# Antibody substitutions against contactin-associated protein 1

The target is the F5/8 type C domain of human contactin-associated protein 1. Its site is mostly loops, with a short helical stretch, and the binder is an antibody Fv.

Target sequence: CDEELVGPLYARSLGASSYYSLLTAPRFARLHGISGWSPRIGDPNPWLQIDLMKKHRIRAVATQGSFNSWDWVTRYMLLYGDRVDSWTPFYQRGHNSTFFGNVNESAVVRHDLHFHFTARYIRIVPLAWNPRGKIGLRLGLYGC

Starting design: VH: QVQLQESGPGLVKPSETLSLTCTVSGFSISRHLWHWVRQAPGKGLEWLGVILSEGVTEYNTPFTSRLTISVDTSKNQFSLKLSSVTAADTAVYYCARFISRDGTHWGQGTLVTVSS VL: EIVLTQSPDFQSVTPKEKVTITCRASQSVSHYLHWYQQKPDQSPKLLIKHANTLHSGIPSRFSGSGSGTDFTLTINSLEAEDAATYYCQQNFIYPYTFGQGTKLEIK

Binder residues are marked heavy or light, and all others belong to the target. Numbering runs sequentially along each chain. All structures and outcomes here are computed predictions, not measurements.

## Mutant 1

Q: Light His50 hydrogen-bonds to Trp70 and Arg132, both grazed by light Thr53. Following light His50→Glu and Thr53→Phe, how does binding compare with the start?

A: It is predicted to be worse, so the start stays. Light Glu50 keeps Trp70 but loses a hydrogen bond to the Arg132 backbone, a possible cause, while light Phe53 only brushes Arg132.

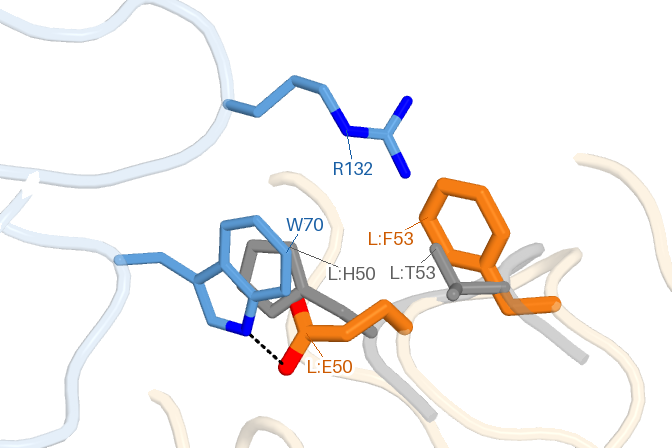
Light His50→Glu and Thr53→Phe near Trp70 and Arg132, with old side chains gray, new ones orange and target residues blue. Each close-up shows one of several predicted models, with close polar atoms joined by dashes; only those that persist from model to model count as bonds in the text.

## Mutant 2

Q: Heavy Leu33 grazes Leu23, and light Phe92 rests against Ile41 and Lys134. Do heavy Leu33→Phe and light Phe92→Tyr compromise binding?

A: No, they strengthen predicted binding, and both carry forward. Heavy Phe33 packs against Leu23 and Ser35, while light Tyr92 keeps Ile41 but leaves Lys134. The larger heavy-chain residue may fill spare space, though neither substitution is tested alone.

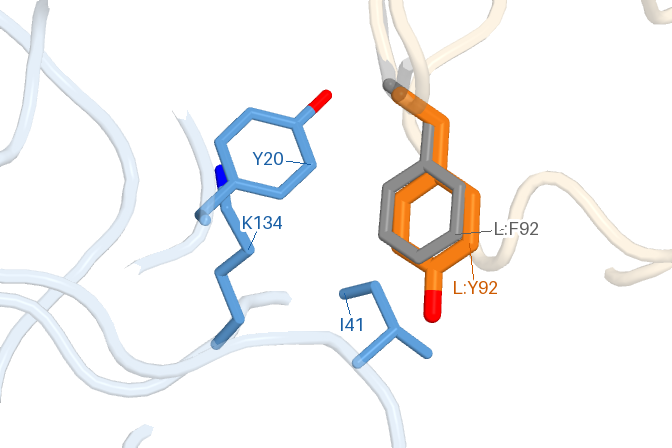
Light Phe92→Tyr beside Tyr20, Ile41 and Lys134.

## Mutant 3

Q: Heavy Glu58 touches Leu23, and light Tyr92 touches Ile41. Is binding worse or better with heavy Glu58→Val and light Tyr92→Ile?

A: Far worse in the model, and both are dropped. Heavy Val58 still meets Leu23. Light Ile92 keeps its backbone hydrogen bond to Tyr20 but loses Ile41, suggesting that an aromatic ring's reach matters here.

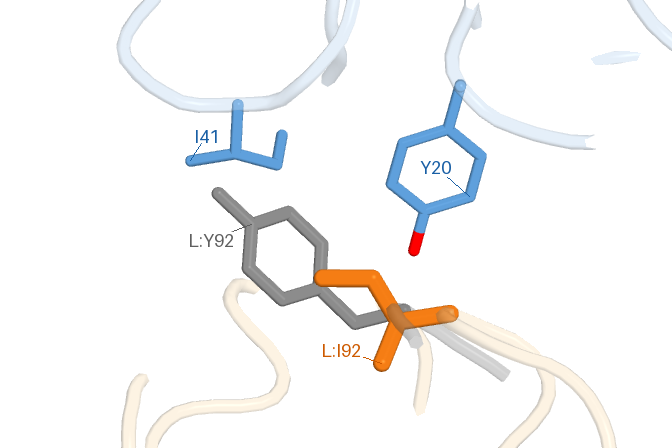
Light Tyr92→Ile beside Tyr20 and Ile41.

## Mutant 4

Q: Heavy Glu58 touches Leu23, heavy Arg101 forms a salt bridge with Glu105, and heavy Asp102 brushes Asn68. How does binding compare after heavy Glu58→Thr, Arg101→Leu and Asp102→Gln?

A: Predicted binding is comparable, and none is kept. Heavy Leu101 loses the bridge but still lies against Ser69, Trp70 and Glu105, while heavy Thr58 only skims Leu23. Packing between heavy Gln102 and Asn68 may compensate.

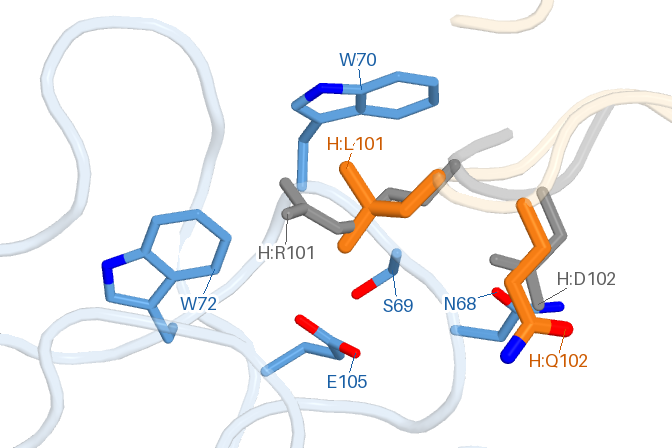
Heavy Arg101→Leu and Asp102→Gln near Asn68, Trp70 and Glu105.

## Mutant 5

Q: Heavy Arg31 contacts Ile34, and heavy Ile99 contacts Asn68. Is binding compromised by heavy Arg31→Trp and Ile99→Tyr?

A: No, modelled binding is intact, though neither is adopted. Heavy Trp31 covers Gly33 and Ile34, and heavy Tyr99 hydrogen-bonds to Trp70. Losses elsewhere, including heavy His32 against Phe67, may cancel these gains.

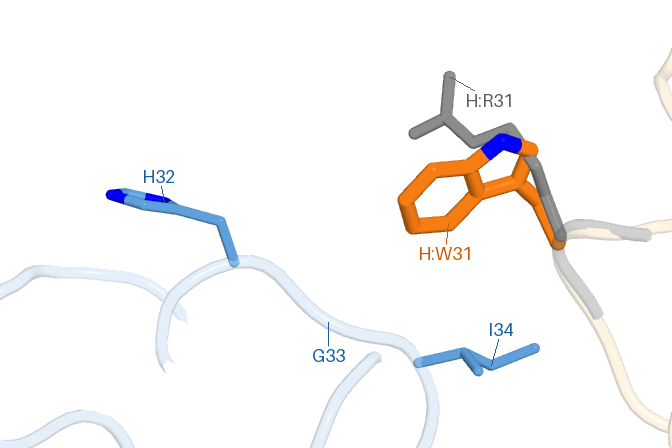
Heavy Arg31→Trp beside target His32, Gly33 and Ile34.

## Mutant 6

Q: Heavy Ser100 touches Trp70, while heavy Glu54 and light His55 have no stable partner. Do heavy Glu54→Asp, heavy Ser100→Gln and light His55→Glu make binding worse or better?

A: Neither, by prediction, so the best design so far stands. Heavy Asp54 gains a salt bridge to Arg27, heavy Gln100 hydrogen-bonds to Asn68, and light Glu55 remains unengaged. Heavy Arg101 loses packing against Ser69 and Trp70, perhaps offsetting the new bonds.

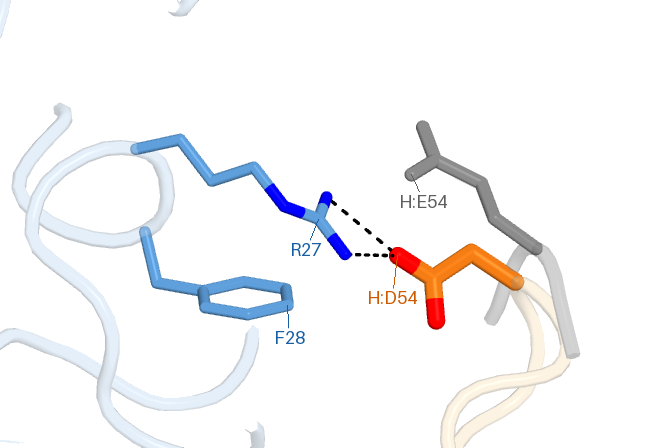
Heavy Glu54→Asp beside Arg27 and Phe28.

## Mutant 7

Q: Heavy Ser100 touches Trp70, and light Asn52 hydrogen-bonds to Arg132. Following heavy Ser100→Gln and light Asn52→Asp, how does the binder compare?

A: It is expected to bind comparably and is set aside. Heavy Gln100 bonds to Asn68, and light Asp52 pairs its negative charge with Arg132. Light His31 loses its hydrogen bond to that arginine, possibly evening the balance.

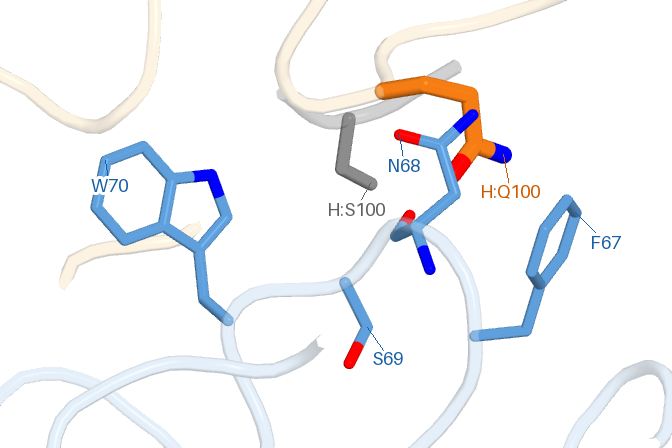
Heavy Ser100→Gln near Asn68, Ser69 and Trp70.

## Mutant 8

Q: Heavy Arg31 touches Ile34, and heavy Leu52 sits against Leu23, Phe28 and Ile34. Do heavy Arg31→Val and Leu52→Phe compromise binding?

A: Yes, predicted binding suffers, and both are dropped. Heavy Val31 keeps Ile34, and heavy Phe52 adds Ser35, but heavy His32 loses Phe67. The ring may be too bulky for this hydrophobic patch, or the valine may be responsible.

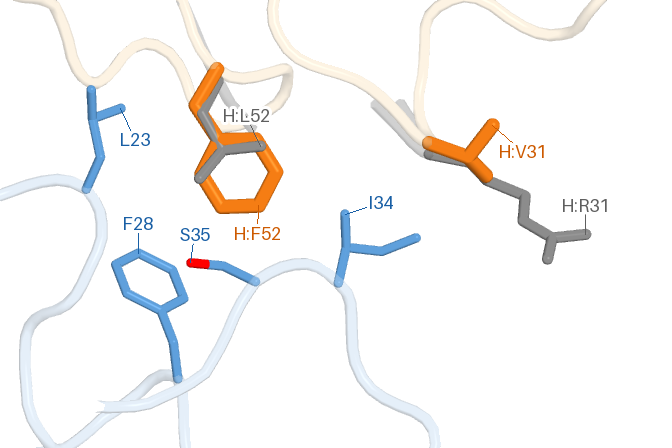
Heavy Leu52→Phe and Arg31→Val near Leu23, Phe28 and Ile34.

## Mutant 9

Q: Heavy Leu52 occupies that hydrophobic patch, and light Asn52 bonds to Arg132. Is binding worse or better with heavy Leu52→Ile and light Asn52→Asp?

A: Better, as computed, and both carry forward. Heavy Ile52 keeps the same three partners, and light Asp52 forms a salt bridge with Arg132. Mutant 7 has that bridge without a net gain, so isoleucine's shape may contribute.

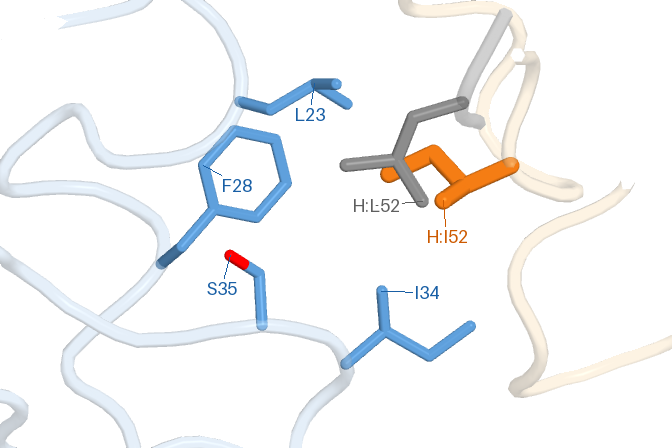
Heavy Leu52→Ile beside Leu23, Phe28 and Ile34.

## Mutant 10

Q: Heavy Arg31 now skims target His32, Ile34 and Phe67, and heavy Ile52 covers the hydrophobic patch. After heavy Arg31→Val and Ile52→Leu, how does binding compare with the best design so far?

A: It is predicted to be worse, and neither is kept. Heavy Val31 meets Phe67 and heavy Leu52 retains the patch, but heavy Glu58 loses a hydrogen bond to Ser21. As in mutant 8, either substitution could be the cause.

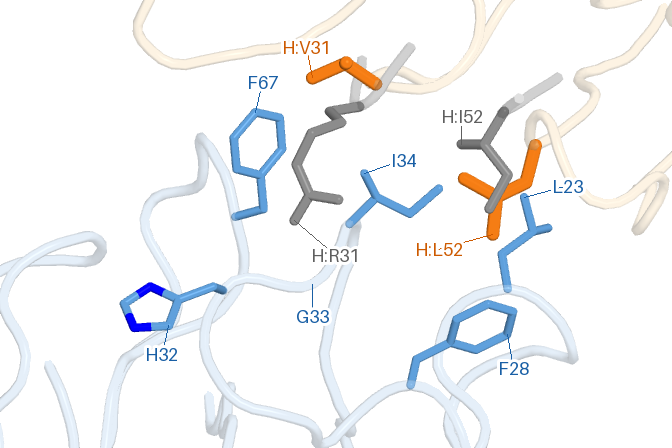
Heavy Ile52→Leu and Arg31→Val near Leu23, Phe28, Ile34 and Phe67.

## Mutant 11

Q: Heavy Ile99 contacts Asn68 and Trp70, light Ser30 grazes Arg132 and Gly133, and light Thr53 lacks a lasting contact. Do heavy Ile99→Gly, light Ser30→Asn and light Thr53→Ile compromise binding?

A: No, predicted binding strengthens slightly, and all three carry forward. Light Asn30 hydrogen-bonds to the Pro131 backbone, and light Ile53 packs against Trp70. Heavy Gly99 hardly reaches Asn68, but its flexibility may let heavy Ser100 and Arg101 make their new backbone bonds there.

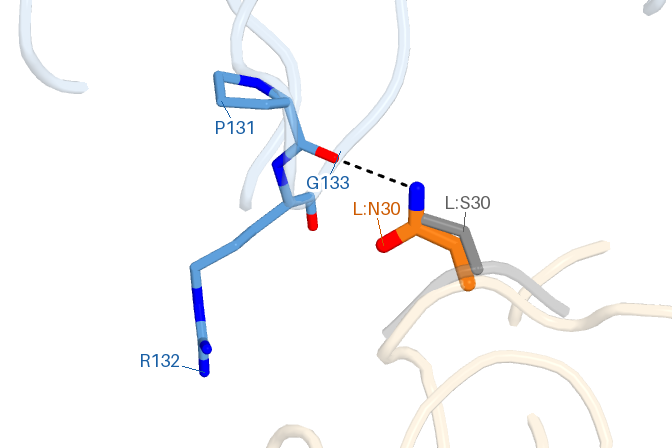
Light Ser30→Asn beside Pro131, Arg132 and Gly133.

## Mutant 12

Q: Heavy Gly99 brushes Asn68, and light His31 leans on Arg132. Is binding worse or better with heavy Gly99→Ile and light His31→Tyr?

A: Slightly worse in the model, so both are dropped. Heavy Ile99 packs against Asn68, and light Tyr31 keeps Arg132. Heavy His32 loses its hydrogen bond to Asn68, perhaps reflecting crowding.

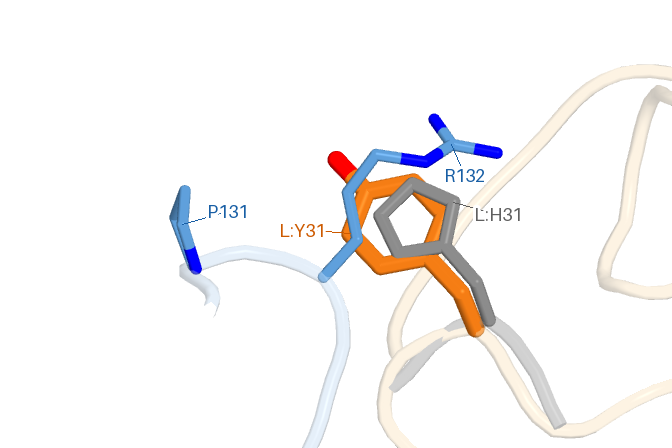
Light His31→Tyr beside Pro131 and Arg132.

## Mutant 13

Q: The heavy Ser100 backbone bonds to Asn68 and Trp70, and light His31 touches Arg132. How does binding compare following heavy Ser100→Gln and light His31→Tyr?

A: Computed binding is comparable, and neither is adopted. Heavy Gln100 adds Ser69, and light Tyr31 keeps Arg132. The backbone bonds survive, which may explain the tolerance.

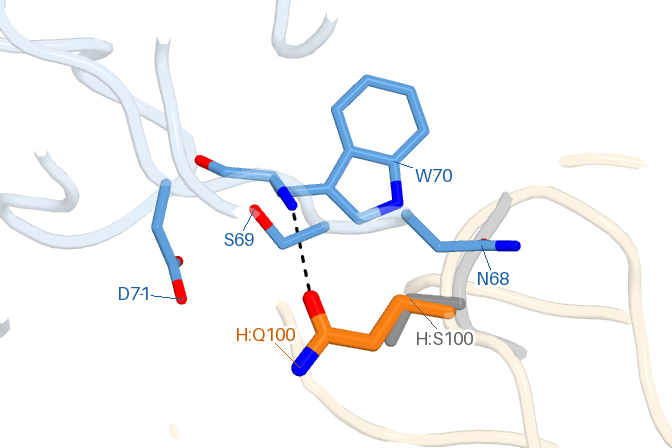
Heavy Ser100→Gln near Asn68, Ser69, Trp70 and Asp71.

## Mutant 14

Q: Light His31 touches Arg132, and light Tyr32 hydrogen-bonds to Asp71 and the Lys134 backbone. Do light His31→Tyr and Tyr32→Phe compromise binding?

A: No, predicted binding is intact, though neither is kept. Light Tyr31 still meets Arg132. Light Phe32 loses both bonds yet stays against Gly133 and Lys134, suggesting that the ring matters more than its hydroxyl.

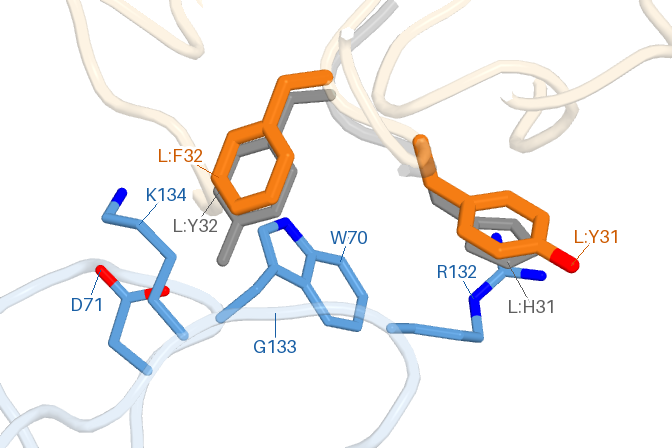
Light Tyr32→Phe and His31→Tyr near Asp71, Arg132 and Lys134.

## Mutant 15

Q: Heavy Arg31 skims target His32, Ile34 and Phe67, and light Ile93 rests on Tyr20. Is binding worse or better with heavy Arg31→Phe and light Ile93→Val?

A: Neither: the prediction is about the same, and both are set aside. Heavy Phe31 only grazes Ile34, and light Val93 keeps Tyr20, so the smaller side chain seems sufficient there.

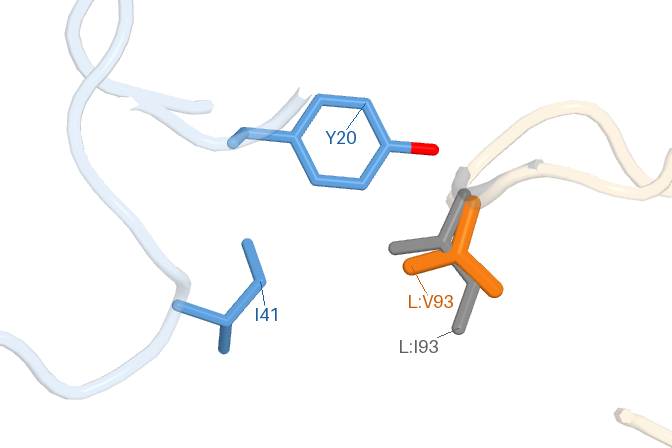
Light Ile93→Val beside Tyr20 and Ile41.

## The resulting design

Mutant 11 is the best overall, with predicted binding far better than the start. It carries heavy Leu33→Phe, Leu52→Ile and Ile99→Gly, plus light Ser30→Asn, Asn52→Asp, Thr53→Ile and Phe92→Tyr.

Final sequence: VH: QVQLQESGPGLVKPSETLSLTCTVSGFSISRHFWHWVRQAPGKGLEWLGVIISEGVTEYNTPFTSRLTISVDTSKNQFSLKLSSVTAADTAVYYCARFGSRDGTHWGQGTLVTVSS VL: EIVLTQSPDFQSVTPKEKVTITCRASQSVNHYLHWYQQKPDQSPKLLIKHADILHSGIPSRFSGSGSGTDFTLTINSLEAEDAATYYCQQNYIYPYTFGQGTKLEIK

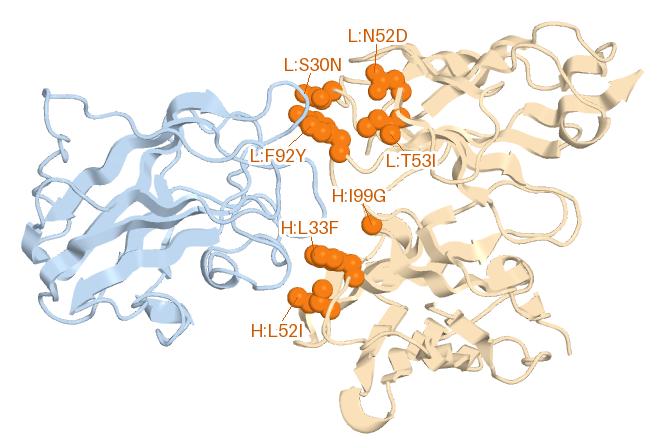
The final complex, with the target pale blue, the binder pale orange and side chains that differ from the start as orange spheres.

## What this target wants

The predictions favor hydrophobic cover around Leu23, Phe28 and Ile34, from an aromatic at heavy 33 and isoleucine at heavy 52. Around Asn68 and Trp70, they favor backbone hydrogen bonds from heavy 100 to 102, with glycine at heavy 99 and isoleucine at light 53. Near Arg132, they favor light Asn30, light His50 and an acidic light Asp52, with aromatic rings at light 32 and 92 beside Lys134.

Extra salt bridges do not reliably improve predicted binding. Because substitutions come in groups, the warnings apply to pairs: above all light Ile92 with heavy Val58, then light Glu50 with light Phe53, and heavy Val31 with phenylalanine or leucine at heavy 52.